Student: A phenylalanine sits in a loop of this mostly helical site on a bacterial HPt domain-containing protein. What does a nanobody need to fit here?

The target sequence is: MITIEKLNSFGADTTDGLERCFGNESLYLKLVTTIPEDSTFERLNQKIAEKNLDGAFEAAHALKGVLGNLSLTPLYEIAVEITELLRNRTQMDYSELLAKFFAKKDELGKLCAE

The starting nanobody is: QVQLVETGGGLVQPGGSLRLSCTASGFTVSDYFMNWVRQAPGKGLEWLSSILGHRGLKTYADSVKGRFTISRDNAKNTLYLQMNSLQPDDTAVYFCARVNNGFGAENGHYWGQGTQVTVSS

Here is the predicted structure of the unmutated complex.
């Protein structure tokens, strides 16, 4: 079960996240729990594997937006890095960045399941 | 340049329905965390419903779940709130709100001026 305290330990800016959710803690926590299961993470992974950088950019950009709206700073910062590389359609091996991104997502998922 | 304009409020009898519209300019509605909130006389803001991300994930407050439906029409850049089974406790000014997407920029929400909904016999 996710809490404000657990999100703070994860590195989220929960003061900002609560403000974005109109002070409604239940709303904020509910939306946060949808992140670890968001299929867009796998879509990003799939588009990179297909070498479809346009589709990968769209997936990364969508994740960056949602992560920013929920003030999930550790995930948001990785999403920004991935998004900017993909904005330029940079030809590179994304596996290390994706592994870091998915590990942080899974970390959040474990906190939501506790 | 960002502007939100709510319309569709009015006087309605208990049990009635209204559809609120929020027409956006200066940004694309589907790019943002969009919300409906209300403020009843003498009370604080109450969050009602959200639509989040390009996938359009919809969420509702327990007080309106099953009666209210959030939606958007991307071609018209408009957010909607369909309100059914209205009761006197739903009397309030209803606002749509856009939440900013990023850190370090202006973090405030953009609000419309609101539209009055009055439910009374």
């Amino acid at each position: 079960m996710i809490t404000i305290e657990k999100l703070n330990s994860f590195g989220a800016d929960t003061t900002d996240g609560l403000e974005r959710c109109f002070g409604n803690e239940s709303l904020y926590l509910k939306l946060v729990t949808t992140i670890p299961e968001d299929s867009t993470f796998e879509r990003l992974n799939q588009k990179i594997a297909e070498k479809n950088l346009d589709g990968a950019f769209e997936a990364a950009h969508a994740l960056k937006g949602v992560l920013g709206n929920l003030s999930l700073t550790p995930l948001y910062e990785i999403a920004v890095e991935i998004t900017e590389l993909l904005r330029n359609r940079t030809q590179m091996d994304y596996s290390e960045l994706l592994a870091k991104f998915f590990a942080k997502k899974d970390e959040l998922g474990k906190l939501c399941a506790e | 340049q960002v502007q939100l304009v709510e319309t569709g409020g009015g006087l309605v009898q208990p049990g009635g329905s209204l559809r609120l519209s929020c027409t956006a300019s200066g940004f694309t509605v589907s790019d943002y965390f969009m919300n409906w909130v209300r403020q009843a006389p003498g009370k604080g803001l109450e969050w009602l419903s959200s639509i989040l991300g390009h996938r359009g994930l919809k969420t509702y407050a327990d007080s309106v779940k099953g009666r209210f439906t959030i939606s958007r029409d991307n071609a018209k850049n408009t957010l909607y709130l369909q309100m059914n089974s209205l009761q006197p406790d739903d009397t309030a000014v209803y606002f749509c709100a856009r939440v900013n997407n990023g850190f370090g920029a202006e973090n405030g929400h953009y609000w419309g001026q609101g539209t009055q909904v009055t439910v009374s016999s």

Tutor: Every structure and binding effect we discuss is computed, not measured. Each mutant is compared with the template, the best design so far. Numbering runs sequentially along each chain, without an antibody scheme.

Student: What do Asn35→Ser in CDR1 and Gly102→Met in CDR3 do?

Tutor: The prediction is about level, so the template stays. Neither design has a reliable placement on the target, which leaves no contacts to interpret.

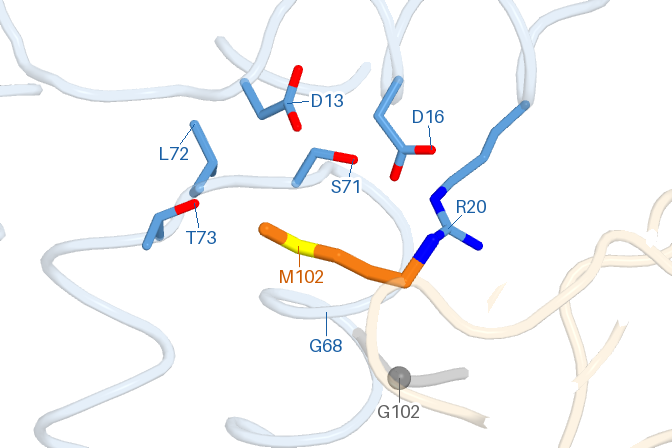
Gly102→Met, with the old residue gray and the new orange, near target Arg20, Gly68 and Ser71 in blue. Each close-up shows one of several predicted models, with close polar atoms joined by dashes; the description keeps to bonds found in a majority of the models.

Student: And His109→Trp in CDR3?

Tutor: It comes out behind in the prediction and is dropped. Tryptophan is bulkier and less polar, but the binding geometry is too uncertain to show a cause.

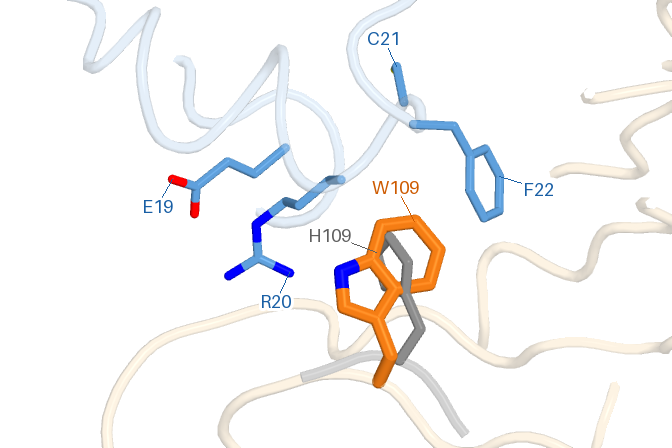
His109→Trp with target Glu19, Arg20 and Phe22.

Student: What about Val99→Glu in the same loop?

Tutor: That is computed to be unfavorable too. Putting a charge in place of a hydrophobic group may be costly, though no dependable pose supports that guess.

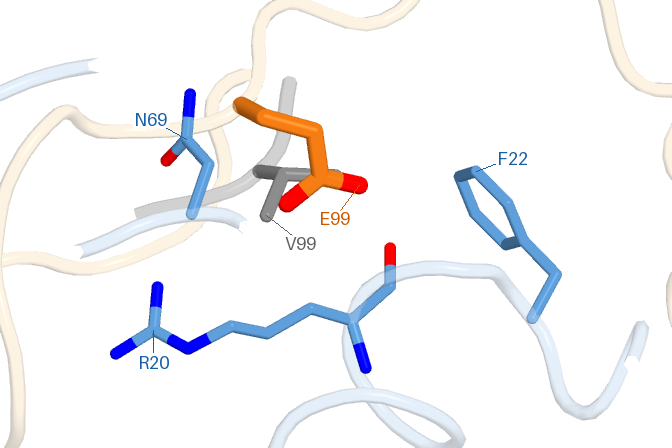
Val99→Glu with target Arg20, Phe22 and Asn69.

Student: How does Gly102→Tyr fare?

Tutor: It roughly ties by the score and is not kept. The model now places the tyrosine against target Gly68, Ser71 and Tyr76, with a hydrogen bond to Thr73. Plausible contacts do not guarantee a gain.

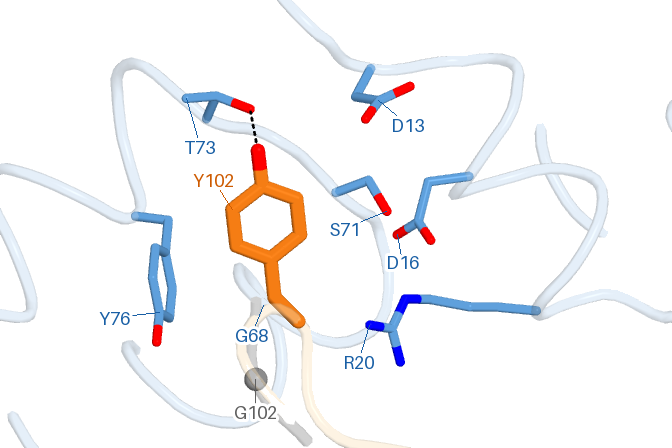
Gly102→Tyr with target Gly68, Ser71, Thr73 and Tyr76.

Student: And Asn100→Glu with His109→Asp, both in CDR3?

Tutor: The pair is inferior by the score, so the starting design remains the template. Both add negative charge, but without a trustworthy placement the reason stays open.

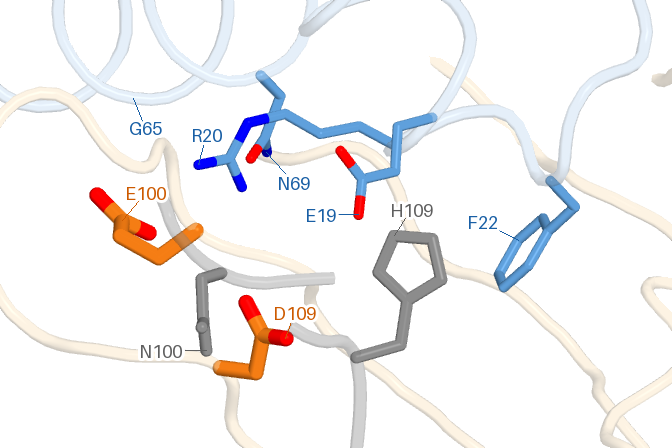
Asn100→Glu and His109→Asp with target Glu19, Arg20 and Asn69.

Student: What happens with Leu52→Phe in CDR2?

Tutor: It comes out far ahead in the prediction and becomes the template. The leucine design has no settled pose, whereas the phenylalanine rests against target Leu31, Val66 and Leu70. Its broad ring probably fills this hydrophobic patch well enough to anchor the nanobody.

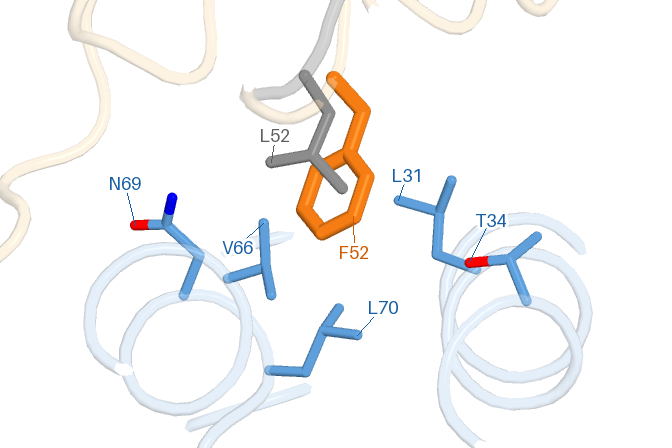
Leu52→Phe with target Leu31, Val66 and Leu70.

Student: What about Gly53→Gln in CDR2 with Phe103→Ile in CDR3?

Tutor: This mutant is far inferior by the score and is discarded. Glycine only grazes target Val66, while glutamine presses on it and hydrogen-bonds to Asn69. Isoleucine keeps the ring's contacts with target Gly68, Ser71 and Tyr76 but loses Thr73, and binder Arg55 stops packing against target Asp38. Crowding in CDR2 is possible, but neither replacement is isolated.

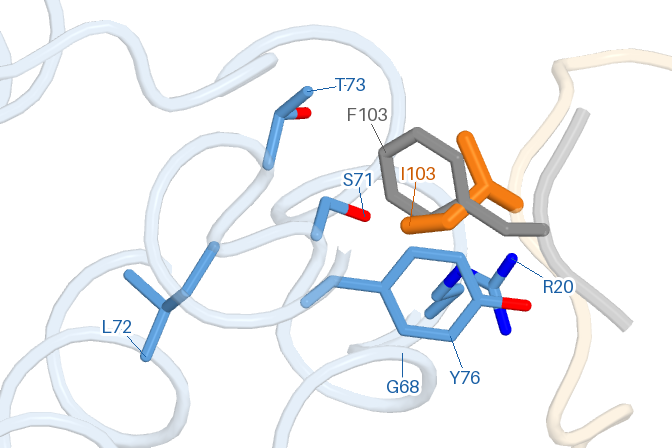
Phe103→Ile with target Gly68, Ser71, Thr73 and Tyr76.

Student: And Ala97→Met, at the base of CDR3?

Tutor: It is computed to be strongly unfavorable, so alanine stays. Both residues touch target Phe22, the loop phenylalanine. With methionine, binder Val99 loses that ring and binder His54 and Arg55 lose contacts with target Asp38, although binder Thr59 gains target Leu27. The longer side chain seems to crowd Phe22 and shift the interface.

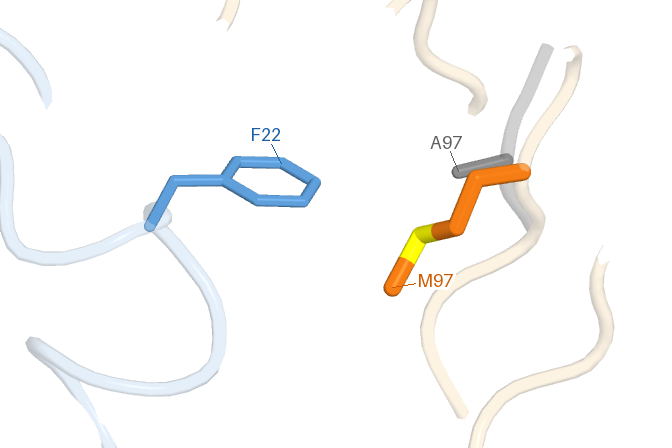
Ala97→Met with target Phe22.

Student: Suppose Phe33→Trp in CDR1 accompanies Phe103→Ile?

Tutor: That is superior by the score, and both replacements enter the template. Tryptophan retains target Cys21, Leu31 and Asn69 and also reaches Arg20 and Leu70. Isoleucine keeps target Gly68, Ser71, Thr73 and Tyr76, and binder His54 gains target Val66. The wider ring may help, but the credit belongs to the pair.

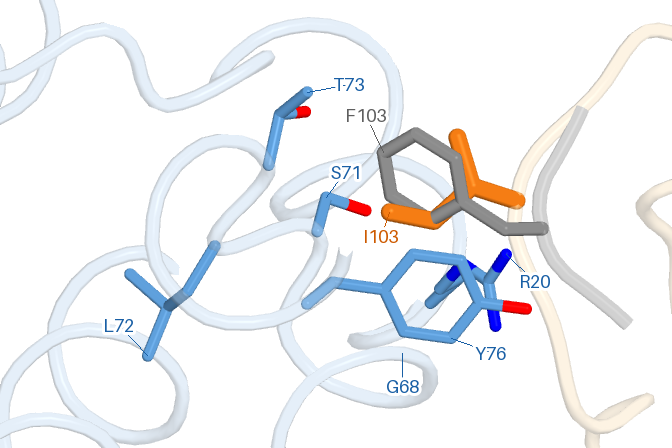
Phe103→Ile with target Gly68, Ser71, Thr73 and Tyr76.

Student: What do Gly53→Phe and Arg55→Tyr do in CDR2?

Tutor: They come out far behind in the prediction and are dropped. The new phenylalanine leans on target Gly65 and Val66, where glycine hardly makes contact. Tyrosine still hydrogen-bonds to target Asp38 but cannot form arginine's salt bridge, and binder His54 loses target Ala62. Either added bulk or lost charge pairing could be responsible.

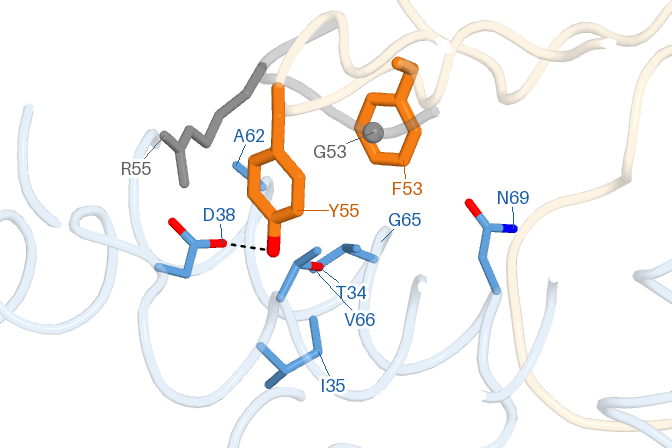
Gly53→Phe and Arg55→Tyr with target Asp38, Gly65 and Val66.

Student: And Leu57→Ile in CDR2 with Gly102→Asp?

Tutor: Together they are computed to be favorable and join the template. Isoleucine sits against target Thr34, which leucine only brushes. Aspartate preserves the backbone hydrogen bond to target Arg20 and adds a hydrogen bond to Tyr76, which also gains a backbone bond with binder Ile103. Closer packing and new polar pairing may both contribute.

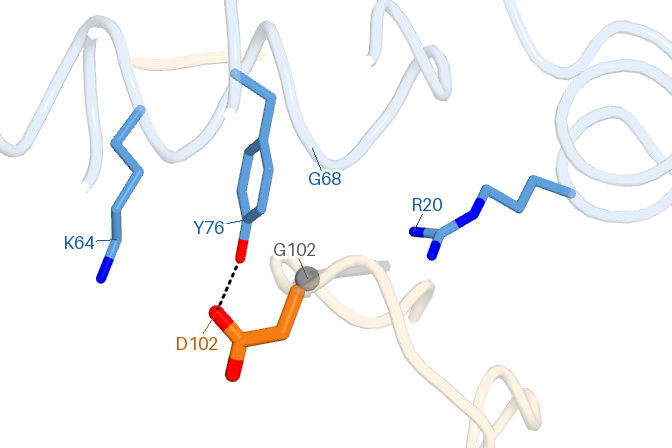
Gly102→Asp with target Arg20, Lys64 and Tyr76.

Student: How about Gly53→Glu with Asn101→Gly in CDR3?

Tutor: By the score it is far inferior, so the template holds. Glutamate contacts target Val66 and hydrogen-bonds to Asn69. Binder position 101 trades its own Asn69 bond and its Gly65 packing for glancing contacts. Binder Phe52 also loses target Val66, Asn69 and Leu70, suggesting a dislodged anchor.

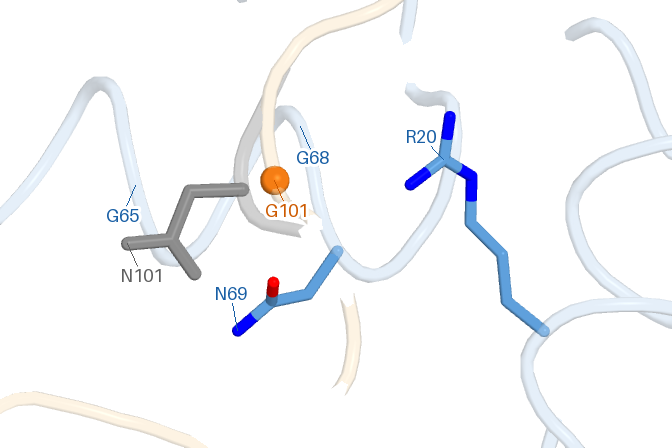
Asn101→Gly with target Gly65, Gly68 and Asn69.

Student: What of Ser50→Phe in CDR2 with Asp102→Glu?

Tutor: The prediction puts it far behind, and neither is kept. Serine scarcely reaches target Leu27, while phenylalanine meets both Leu27 and Phe22. Glutamate keeps the backbone bond to target Arg20 but loses the Tyr76 bond. Binder Trp33, Asn35 and His54 each lose a contact too, so the new ring may intrude on an already filled space.

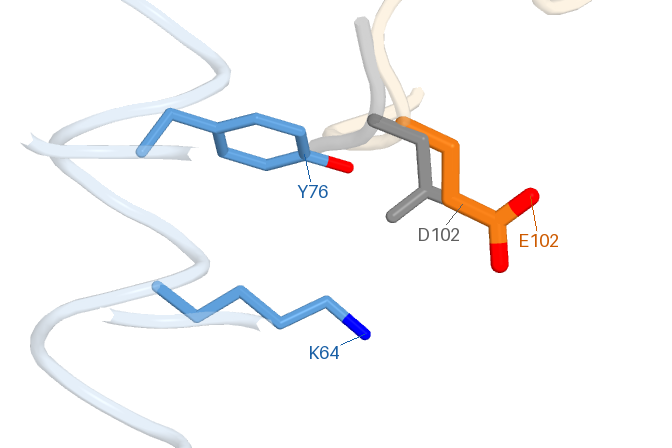
Asp102→Glu with target Lys64 and Tyr76.

Student: And Trp33→Leu with Gly53→Pro?

Tutor: This is computed to be very unfavorable and is set aside. Leucine keeps target Leu31 and Asn69, adding a backbone bond to the latter, but gives up Arg20, Cys21 and Leu70. Proline presses on target Val66, and binder His54 loses its hydrogen bonds to target Asp38 and Thr40. Proline's rigid backbone may distort CDR2, though the smaller leucine could matter too.

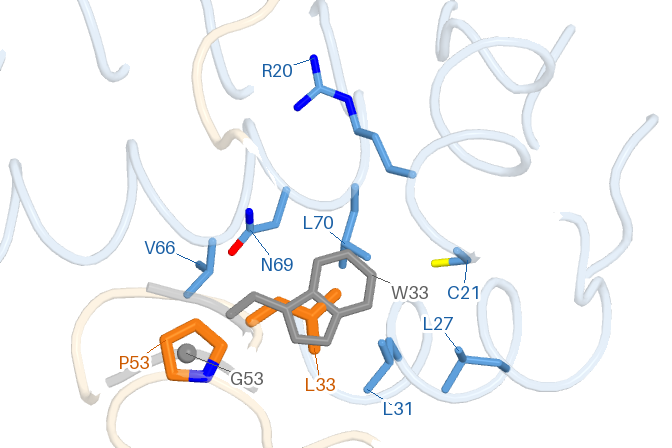
Trp33→Leu and Gly53→Pro with target Leu31, Val66 and Asn69.

Student: What about Trp33→Phe with Arg55→Leu?

Tutor: They come out about even in the prediction, leaving the template unchanged. Phenylalanine loses target Arg20 and Leu70. Leucine lacks arginine's hydrogen bond to the backbone of target Thr34 and merely skims Asp38. Those contacts appear dispensable here, unless the replacements offset each other.

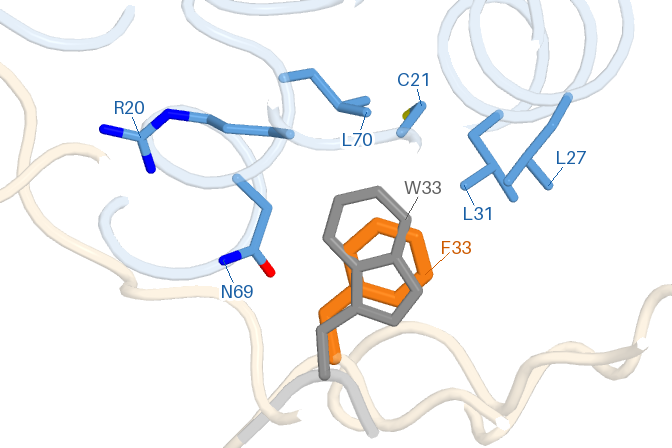
Trp33→Phe with target Arg20, Cys21, Leu31 and Leu70.

Student: And Asn35→Tyr with Ile103→Asn?

Tutor: That mutant is greatly inferior by the score and is rejected. Tyrosine still touches target Phe22, but binder Ala97 and Val99 no longer do. The new asparagine keeps target Tyr76, but exchanges packing on Gly68, Ser71 and Thr73 for a Thr73 hydrogen bond. Crowding and lost nonpolar contact are both plausible causes.

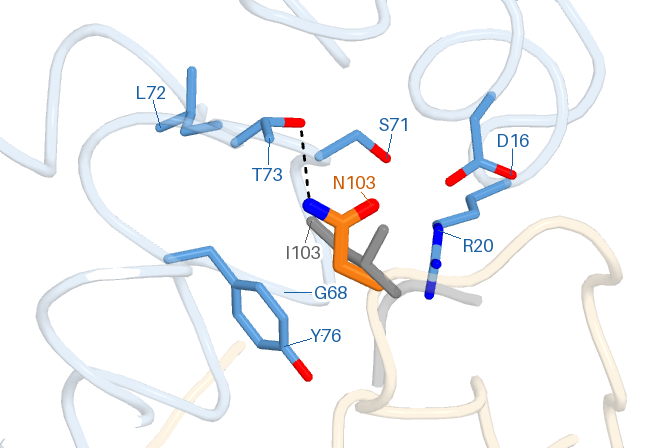
Ile103→Asn with target Gly68, Ser71, Thr73 and Tyr76.

Student: Which design is best overall?

Tutor: The template carrying Phe33→Trp, Leu52→Phe, Leu57→Ile, Gly102→Asp and Phe103→Ile. It comes out far ahead of the start in the prediction, with a confidently modelled interface.

Its sequence is: QVQLVETGGGLVQPGGSLRLSCTASGFTVSDYWMNWVRQAPGKGLEWLSSIFGHRGIKTYADSVKGRFTISRDNAKNTLYLQMNSLQPDDTAVYFCARVNNDIGAENGHYWGQGTQVTVSS

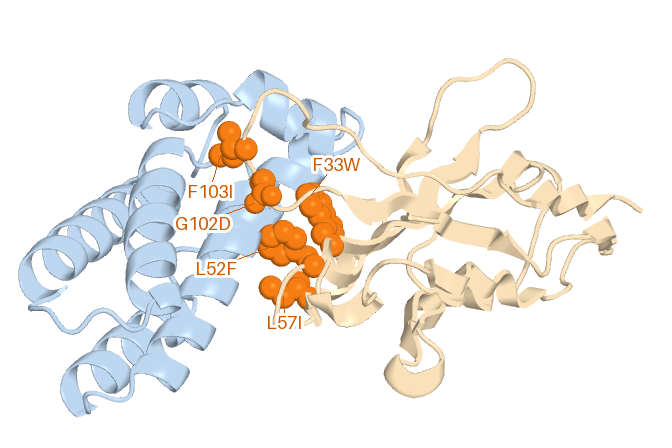
The final complex, with the target pale blue, the binder pale orange and side chains that differ from the start as orange spheres.

Student: So what does this target want from a binder?

Tutor: The predictions most clearly favor phenylalanine at binder position 52, against target Leu31, Val66 and Leu70. Paired replacements suggest an aromatic residue at binder position 33, isoleucine at 57 and 103 for nonpolar packing, and a short aspartate at 102 bonding to target Tyr76. Polar partners complete the modelled fit: binder His54 for target Asp38 and Thr40, and binder Asn101 for target Asn69.

Target Phe22 is cradled by binder Asn35, Val37, Trp47, Ala97, Val99, His109 and Trp111, and the predictions favor leaving it room. That means a small residue at binder position 97 and probably no large ring at 35 or 50. They also favor keeping binder Gly53, since every mutant that replaces it falls far behind, although each carries a second replacement. Extra bulk that gains a contact while displacing its neighbors is what the predictions suggest avoiding.